Q: What surface does this minibinder cover on its target, the spinach homolog of the DNA repair protein XRCC3?

The target sequence is: MSANSQKITTRCHAIDTILQGGISVGEVTELCGDNTTGKTQLCLQTSIACQLLPSLGGMFGATIYIHSIGPFPIRRLTSLIPFILETSLDVNDKPCDHITTKQVESPYELPDVLDWVVKLVKQSHNTCRHVRLVVIDSIASICTSHFENTAVGLESRTQLLRAIGYGLKSIASKYNLAVLVVNNVVDVFPSDSDSSTHFMMSSGRKVRPALGNVWTRDIGTRLFLSKSINPSDQTCGRLLSVLLSSTLELDVCRFKITEKGVVDA

The starting binder is: MSKKEKKKEKRKERRKRTIRAIKILAEDVEEKLEALESSSGDDSEEILMNLISLMSMLILVIEYMARQMEKDKEEE

In silico complex, binder last:
Amino acid sequence: MSANSQKITTRCHAIDTILQGGISVGEVTELCGDNTTGKTQLCLQTSIACQLLPSLGGMFGATIYIHSIGPFPIRRLTSLIPFILETSLDVNDKPCDHITTKQVESPYELPDVLDWVVKLVKQSHNTCRHVRLVVIDSIASICTSHFENTAVGLESRTQLLRAIGYGLKSIASKYNLAVLVVNNVVDVFPSDSDSSTHFMMSSGRKVRPALGNVWTRDIGTRLFLSKSINPSDQTCGRLLSVLLSSTLELDVCRFKITEKGVVDA
Amino acid sequence: MSKKEKKKEKRKERRKRTIRAIKILAEDVEEKLEALESSSGDDSEEILMNLISLMSMLILVIEYMARQMEKDKEEE
């Protein structure tokens, strides 16, 4: 009962509506979709919104943001702050100080990084602003091209993904925080024989979430982001879909991305 | 409300949300069809690929609704 009542607003009304308030505390939420569909934008926006008071849909929380490729997009984060916090922005508060970043380049680093996350979460309990959100952007990028194509290598990948997924699920539940994980999609070829694999369509291609079914077991909610170009004026139409959830019904909403962030369409 | 009434109200709200999702997708499908009529060449191919993606999601939402209706019938 209490797990259903705790959400972190995305500050997009349409998205919050189909998520029944926002990103669920206590479970792992996966954002999957092709590049440029808005996964990172939504992660950045939620990291800021997490700082809001509970009366405004936040948790007065801090975020640990794990990223993989390239520098953390600090300019985009900074530009979003006034739009997401609005009148809650205190001139003496520095919202970027409440988002701790860590770059990870290899999946073999993740177990130690998760231990580090737990230490930071526990340390935050000694302050007025607890960690309430952990973001991994992107689990697929961290795992890409780091496992050998041998029986031992593939088994090592499976065991590591199992440990990471279980660790994230346990962290979310034990410390009453949200975990938001970015994943990519990969093509589904006709030779693929796994009939239990869920697939989606992206630009006419059959796709599925990267990392396979071993990863899917620990995901509480899977959200799919997609986009299409309106040929008449070249505007970009975007959809967010709830594909799998232990607590939410399948649903779809529109959104757009502007200088103000992820907003209603 | 009684347990039975809460369950019935939840089913009604779920169906309302699912129909709304279908309408959103249907509106996008209509927009793509209109664009396809006025397009040519590579633009037509891209629009068609986007249309295929929308239709796939629409079928998935409708199949979900059908499965939920069958579950509701079994619980009666």
């Amino acid at each position: 009962m209490s797990a259903n009542s705790q959400k972190i607003t995305t500050r997009c009304h349409a998205i919050d509506t189909i998520l029944q308030g926002g990103i669920s505390v206590g479970e792992v939420t996966e954002l999957c979709g092709d590049n440029t569909t808005g996964k990172t934008q939504l992660c950045l926006q939620t990291s800021i919104a997490c700082q809001l008071l509970p009366s405004l849909g936040g948790m007065f929380g801090a975020t640990i943001y794990i990223h993989s490729i390239g520098p953390f997009p600090i300019r985009r984060l900074t530009s979003l702050i006034p739009f997401i916090l609005e009148t809650s922005l205190d001139v003496n508060d520095k919202p970027c100080d409440h988002i701790t970043t860590k770059q990870v380049e290899s999946p073999y680093e993740l177990p130690d990084v998760l231990d580090w996350v737990v230490k930071l979460v526990k340390q935050s309990h000694n302050t007025c602003r607890h960690v309430r959100l952990v973001v991994i952007d992107s689990i697929a990028s961290i795992c890409t091209s780091h496992f050998e194509n041998t029986a031992v290598g593939l088994e090592s990948r499976t065991q590591l993904l199992r440990a990471i997924g279980y660790g994230l699920k346990s962290i979310a539940s034990k410390y009453n925080l949200a975990v938001l994980v970015v994943n990519n999609v990969v093509d589904v070829f006709p030779s693929d024989s796994d009939s239990s694999t869920h697939f989606m369509m992206s630009s006419g291609r059959k796709v599925r979430p990267a990392l396979g079914n071993v990863w899917t077991r620990d995901i509480g909610t899977r959200l799919f982001l997609s986009k299409s170009i309106n040929p008449s004026d070249q505007t970009c139409g975007r959809l967010l879909s709830v594909l799998l959830s232990s607590t939410l019904e399948l649903d779809v909403c529109r959104f757009k991305i502007t200088e103000k962030g992820v907003v209603d369409a | 409300m009684s347990k039975k009434e809460k369950k019935k109200e939840k089913r009604k709200e779920r169906r309302k949300r699912t129909i709304r999702a279908i309408k959103i997708l249907a509106e996008d499908v209509e927009e793509k069809l209109e664009a396809l009529e006025s397009s040519s060449g590579d633009d037509s191919e891209e629009i068609l690929m986007n249309l295929i993606s929308l239709m796939s999601m629409l079928i998935l939402v409708i199949e979900y609704m059908a499965r939920q209706m069958e579950k509701d019938k079994e619980e009666e």

A: The binder's two helices lie across several strands and their adjoining loops. The target's Met201, Phe224, Leu250 and Val252 offer nonpolar surface, while its Glu249, Asp251 and Arg254 supply charges. All structures here are models, and each effect on binding comes from a calculation rather than an experiment.

Q: The binder's Tyr64, in the second helix, hydrogen-bonds to the target's Glu249 and rests against that residue and Leu250. What does p.Tyr64Asn do?

A: This variant is predicted to bind far more weakly than the starting design, which remains the running best. No reliable placement emerges for it. Asparagine can form hydrogen bonds, but probably lacks the reach and broad face of tyrosine.

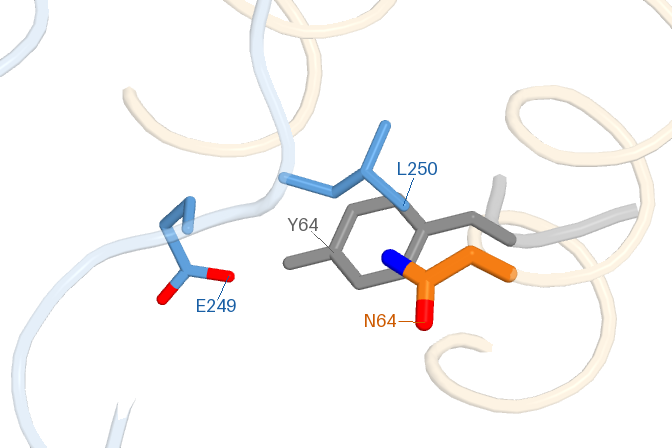
The p.Tyr64Asn swap beside the target's Glu249 and Leu250, with the old side chain gray, the new one orange and target residues blue. These views use one predicted model apiece and draw its polar contacts as dashes; a bond that most other predictions lack is treated as absent in the text.

Q: A turn earlier, the binder's Val61 also meets the target's Leu250. What about p.Val61Ile?

A: It is predicted to diminish binding. Ile61 only grazes the target's Val252, and the binder's Ala21 loses its contact with that residue. The extra carbon may disturb a snug fit between the helices and the target.

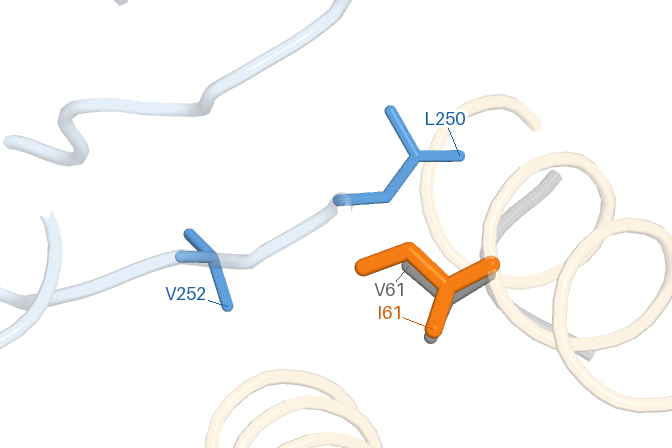
The p.Val61Ile swap with the target's Leu250 and Val252.

Q: How does p.Tyr64His fare, replacing the binder's ring beside the target's Glu249 and Leu250?

A: The variant is predicted to bind more weakly. His64 retains Leu250 but loses Glu249. Elsewhere, the binder's Ile52 gains the target's Met201, and its Met57 trades Phe224 for Val252. A smaller ring seems to preserve some packing without reaching the glutamate.

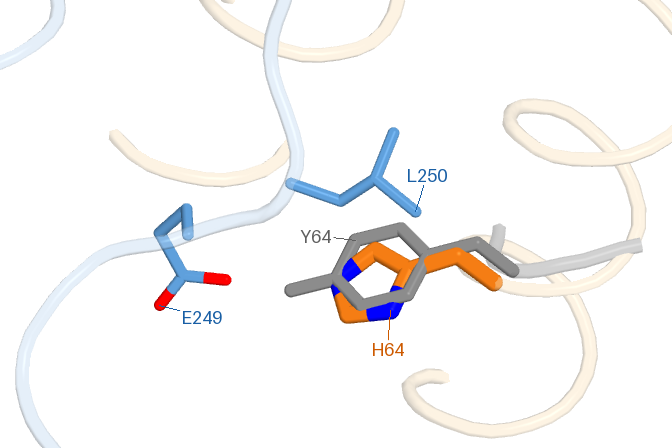
The p.Tyr64His swap with the target's Glu249 and Leu250.

Q: In the binder's first helix, Leu25 touches the target's Val252, and Glu27 forms a salt bridge with its Arg254. What happens with p.Leu25Asn + p.Glu27Gln?

A: The pair is predicted to be very harmful, and the binder's position becomes uncertain. One swap makes a nonpolar contact polar and the other removes a complementary charge. Either or both could be responsible.

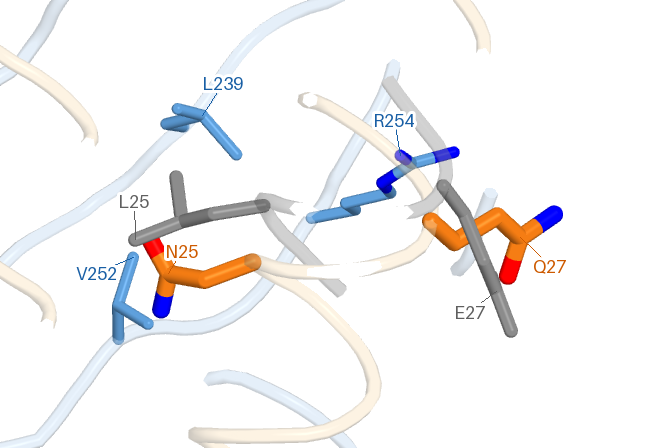
The p.Leu25Asn + p.Glu27Gln swaps with the target's Leu239, Val252 and Arg254.

Q: And p.Tyr64Leu, where the binder's tyrosine contacts the target's Glu249 and Leu250?

A: That swap is predicted to diminish binding sharply, leaving no trustworthy model of the complex. Leucine has neither a flat ring nor a hydrogen-bonding group, so nonpolar bulk alone appears insufficient here.

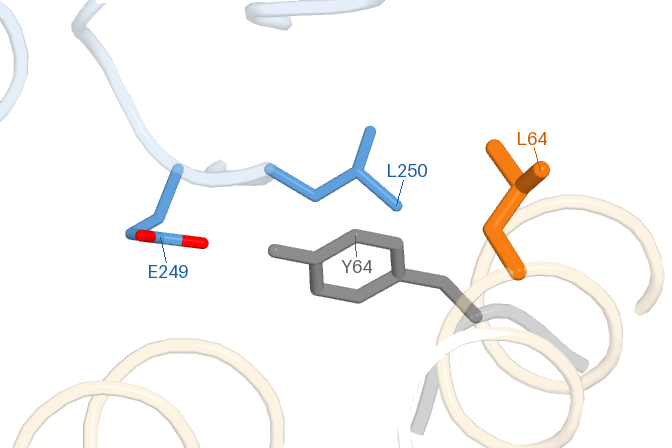
The p.Tyr64Leu swap with the target's Glu249 and Leu250.

Q: The binder's Asp28 also forms a salt bridge with the target's Arg254. What comes of p.Asp28Thr?

A: It is predicted to be harmful, and the docking is too uncertain to describe new contacts. Threonine is neutral and a poor helix former, so the lost charge pairing is a likely cause, perhaps along with a less stable helix.

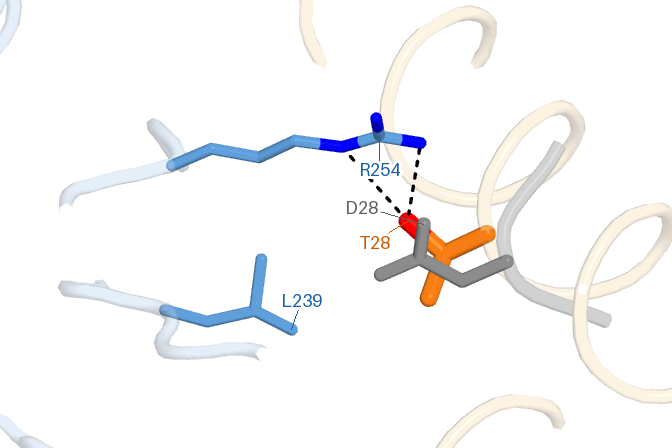
The p.Asp28Thr swap with the target's Leu239 and Arg254.

Q: In the binder's second helix, Met49 lies against the target's Ser203 and Gly204, with a backbone-to-backbone hydrogen bond to the glycine. What does p.Met49Lys do?

A: This variant is predicted to bind more tightly and becomes the running best. Lys49 makes the same contacts, so they do not explain the gain. Possibly its long stem covers the loop as methionine does, while its charged tip is more comfortable in water.

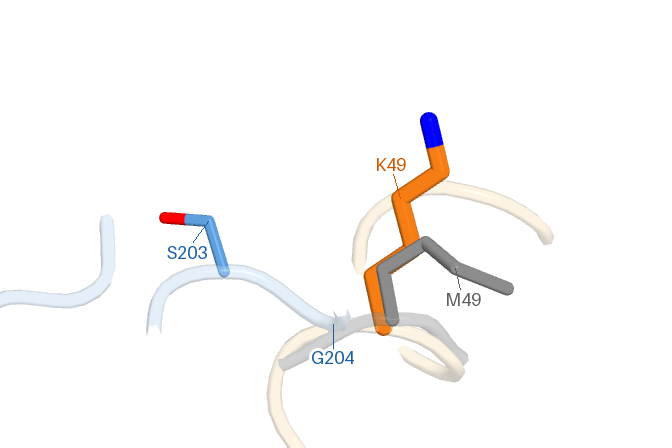
The p.Met49Lys swap with the target's Ser203 and Gly204.

Q: On that background, what about p.Lys32Glu? The binder's Lys32, in the first helix, hydrogen-bonds to the target's Ser228.

A: The charge reversal is predicted to be harmless but no real improvement, and it is not kept. Glu32 only brushes Ser228, and the binder's Lys49 loses its backbone bond to the target's Gly204. Neither hydrogen bond seems essential.

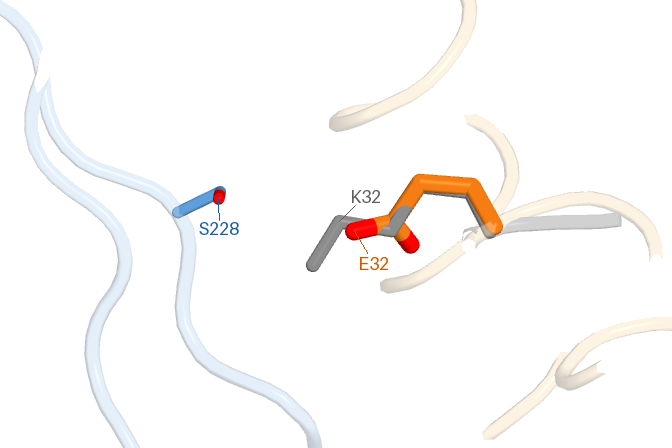
The p.Lys32Glu swap with the target's Ser228.

Q: The binder's Leu25 and Val61 touch the target's Val252 and Leu250, respectively. How does p.Leu25Ile + p.Val61Met turn out?

A: Together they are predicted to diminish binding. Met61 still meets Leu250, but Ile25 makes only faint contact with Val252. Both residues remain nonpolar, which suggests that shape matters in this patch, though the blame cannot be divided between them.

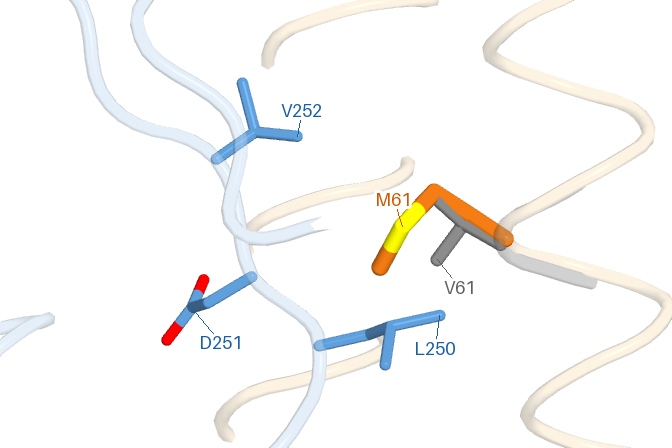
The p.Val61Met swap with the target's Leu250, Asp251 and Val252.

Q: The binder's Ala21, in the first helix, sits against the target's Val252. What follows from p.Ala21Arg?

A: The variant is predicted to bind much more weakly and finds no dependable position on the target. A long, charged side chain probably cannot fit where a methyl group meets a nonpolar surface.

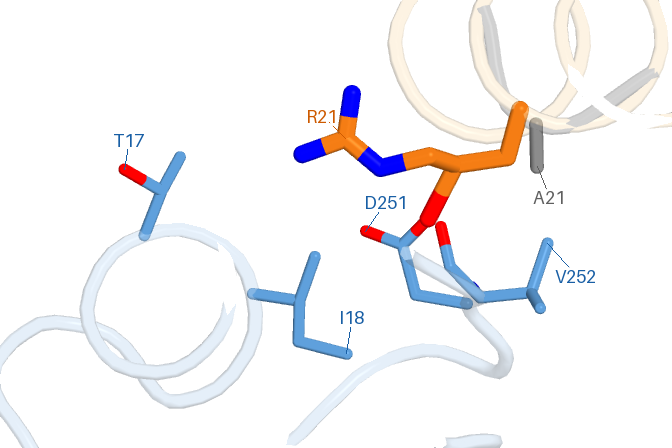
The p.Ala21Arg swap with the target's Thr17, Ile18, Asp251 and Val252.

Q: The binder's Arg14 leans on the target's Glu249, and its Lys49 contacts the Ser203 and Gly204 loop, including the backbone bond. What about p.Arg14Ser + p.Lys49Val?

A: This combination is predicted to be very harmful. Val49 keeps Ser203 but loses Gly204. The target's Glu249 gains a hydrogen bond from Ser14 and a salt bridge from the binder's Arg17, but loses its hydrogen bond with Tyr64. The new polar contacts apparently fail to compensate, although neither swap can be singled out.

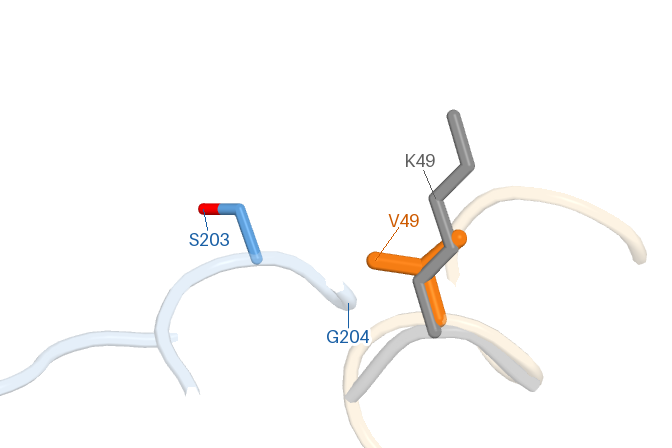
The p.Lys49Val swap with the target's Ser203 and Gly204.

Q: The binder's Ser53, in the second helix, touches the target's Met201 and hydrogen-bonds to the backbone of Ser203 and Gly204. What is the effect of p.Ser53Asp?

A: It is predicted to boost binding, and joins Lys49 in the running best. Asp53 preserves those interactions and adds contact with the target's Ser202, while Lys49 gives up its backbone bond. A carboxylate is a good acceptor for backbone NH groups, so it may hold this loop more firmly than a hydroxyl does.

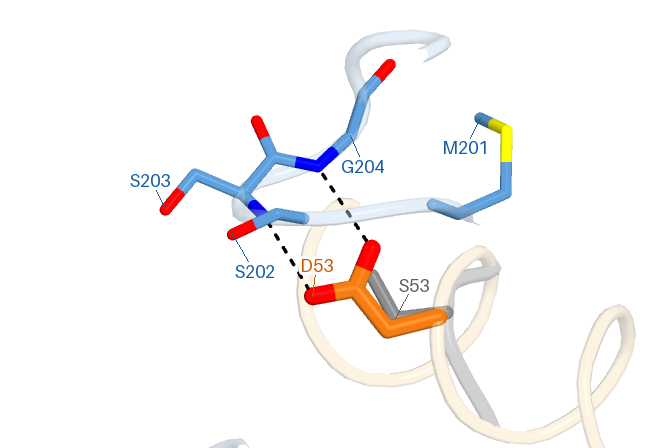
The p.Ser53Asp swap with the target's Met201, Ser202, Ser203 and Gly204.

Q: Along the same binder helix, Glu46 skims the target's Ile229, while Met57 now contacts its Phe224, Ser241, Leu243 and Val252. How does p.Glu46Ile + p.Met57Leu do?

A: The pair is predicted to be helpful, and both swaps enter the running best. Ile46 settles against the target's Pro231, while Leu57 retains only Phe224. Isoleucine may suit the nonpolar proline ring, and the less flexible leucine may cost less to immobilize, but their separate contributions are unknown.

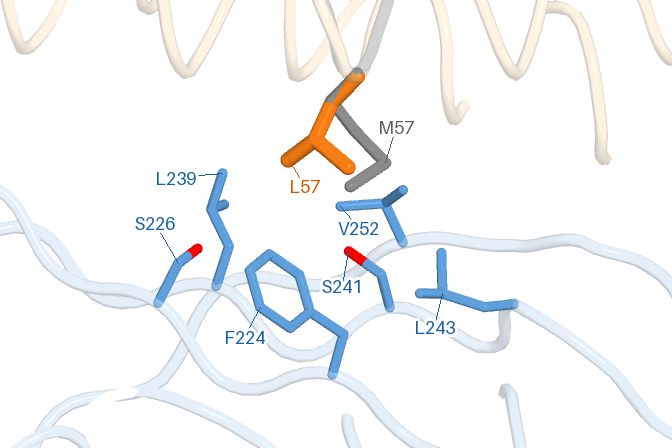
The p.Met57Leu swap with the target's Phe224, Ser226, Leu239, Ser241, Leu243 and Val252.

Q: The binder's Ile47 rests on the target's Pro231, and its Ile52 on Met201 and Gly204. What happens with p.Ile47Tyr + p.Ile52Leu?

A: The variant is predicted to bind far more weakly, with no credible bound arrangement. Tyrosine could crowd the proline, or leucine's different branching could spoil the fit at Met201. This variant cannot distinguish those possibilities.

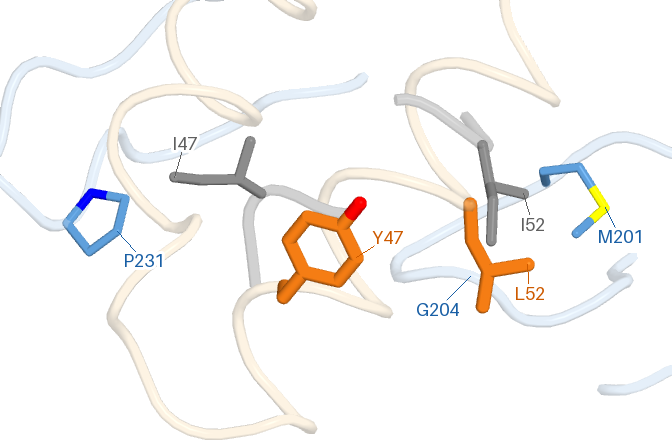
The p.Ile47Tyr + p.Ile52Leu variant laid onto the earlier design's pose, with the target's Met201, Gly204 and Pro231.

Q: The binder's Ala35, in the first helix, has no lasting target contact, while Tyr64 still bonds to the target's Glu249 and touches Leu250. What about p.Ala35Gly + p.Tyr64Phe?

A: These swaps are predicted to diminish binding greatly. Gly35 makes no steady contact either, Phe64 keeps Leu250 but loses Glu249, and the binder's Ile46 leaves the target's Pro231. A cost for removing the hydroxyl would fit the other position 64 variants, but glycine may also loosen its helix.

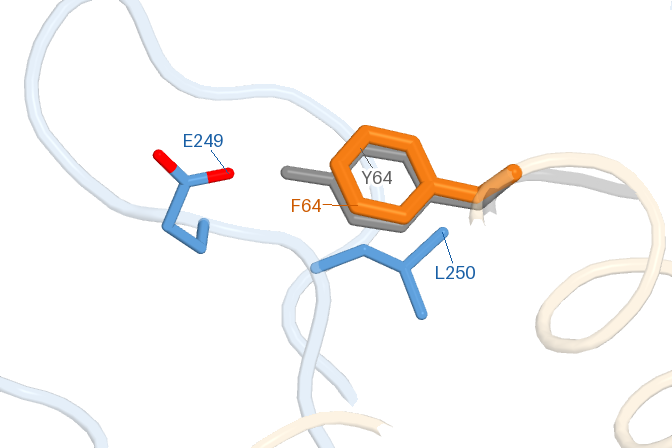
The p.Tyr64Phe swap with the target's Glu249 and Leu250.

Q: The binder's Glu74, near the end of the second helix, makes no consistent contact with the target. What does p.Glu74Ala do?

A: It is predicted to leave binding essentially unchanged and is not carried forward. Ala74 also stays clear of the target, which probably explains the indifference.

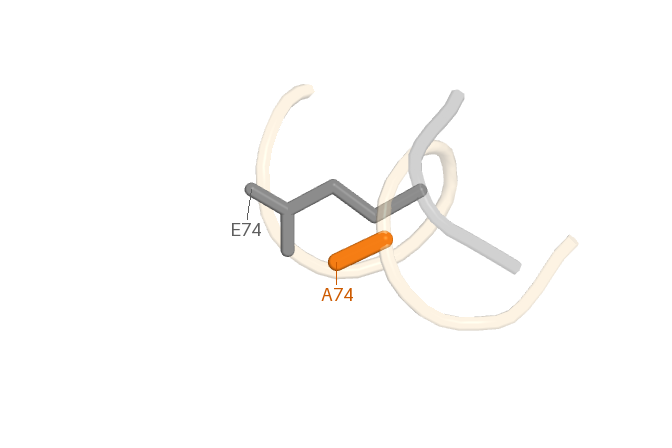
The p.Glu74Ala swap, with no target residue close enough to be drawn.

Q: Which design comes out best overall?

A: The one carrying p.Glu46Ile + p.Met49Lys + p.Ser53Asp + p.Met57Leu, all in the second helix. It is predicted to bind far more tightly than the starting design, with a confidently modelled interface.

Its sequence is: MSKKEKKKEKRKERRKRTIRAIKILAEDVEEKLEALESSSGDDSEIILKNLIDLMSLLILVIEYMARQMEKDKEEE

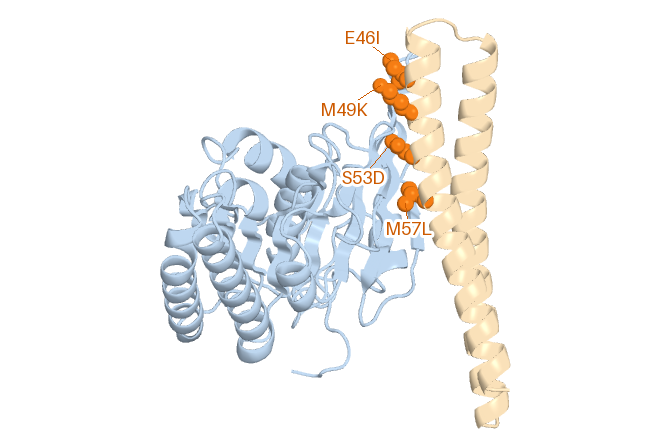
The whole final complex, with the target pale blue, the binder pale orange and side chains that differ from the start as orange spheres.

Q: What does this target want from a binder?

A: Around the target's Leu250 and Val252, the predictions favor closely fitted nonpolar residues: the binder's Ala21, Leu25 and Val61. They favor tyrosine at binder position 64, whose ring covers Leu250 while its hydroxyl reaches Glu249. Opposite the target's Arg254 they favor acids, with clearer evidence for Asp28 than for Glu27.

Along the target's stretch from Met201 to Gly204, they favor aspartate at binder position 53 to engage the backbone, and lysine over methionine at 49. The best design also sets Ile46 and Ile47 against the target's Pro231, Ile52 against Met201 and Leu57 against Phe224, though these choices are only assessed in pairs. Binder positions 32 and 74 tolerate the swaps tried.

The predictions argue against a bulky, charged residue at 21, a larger side chain at 61, losing the charge at 28 and replacing Tyr64, even with another ring.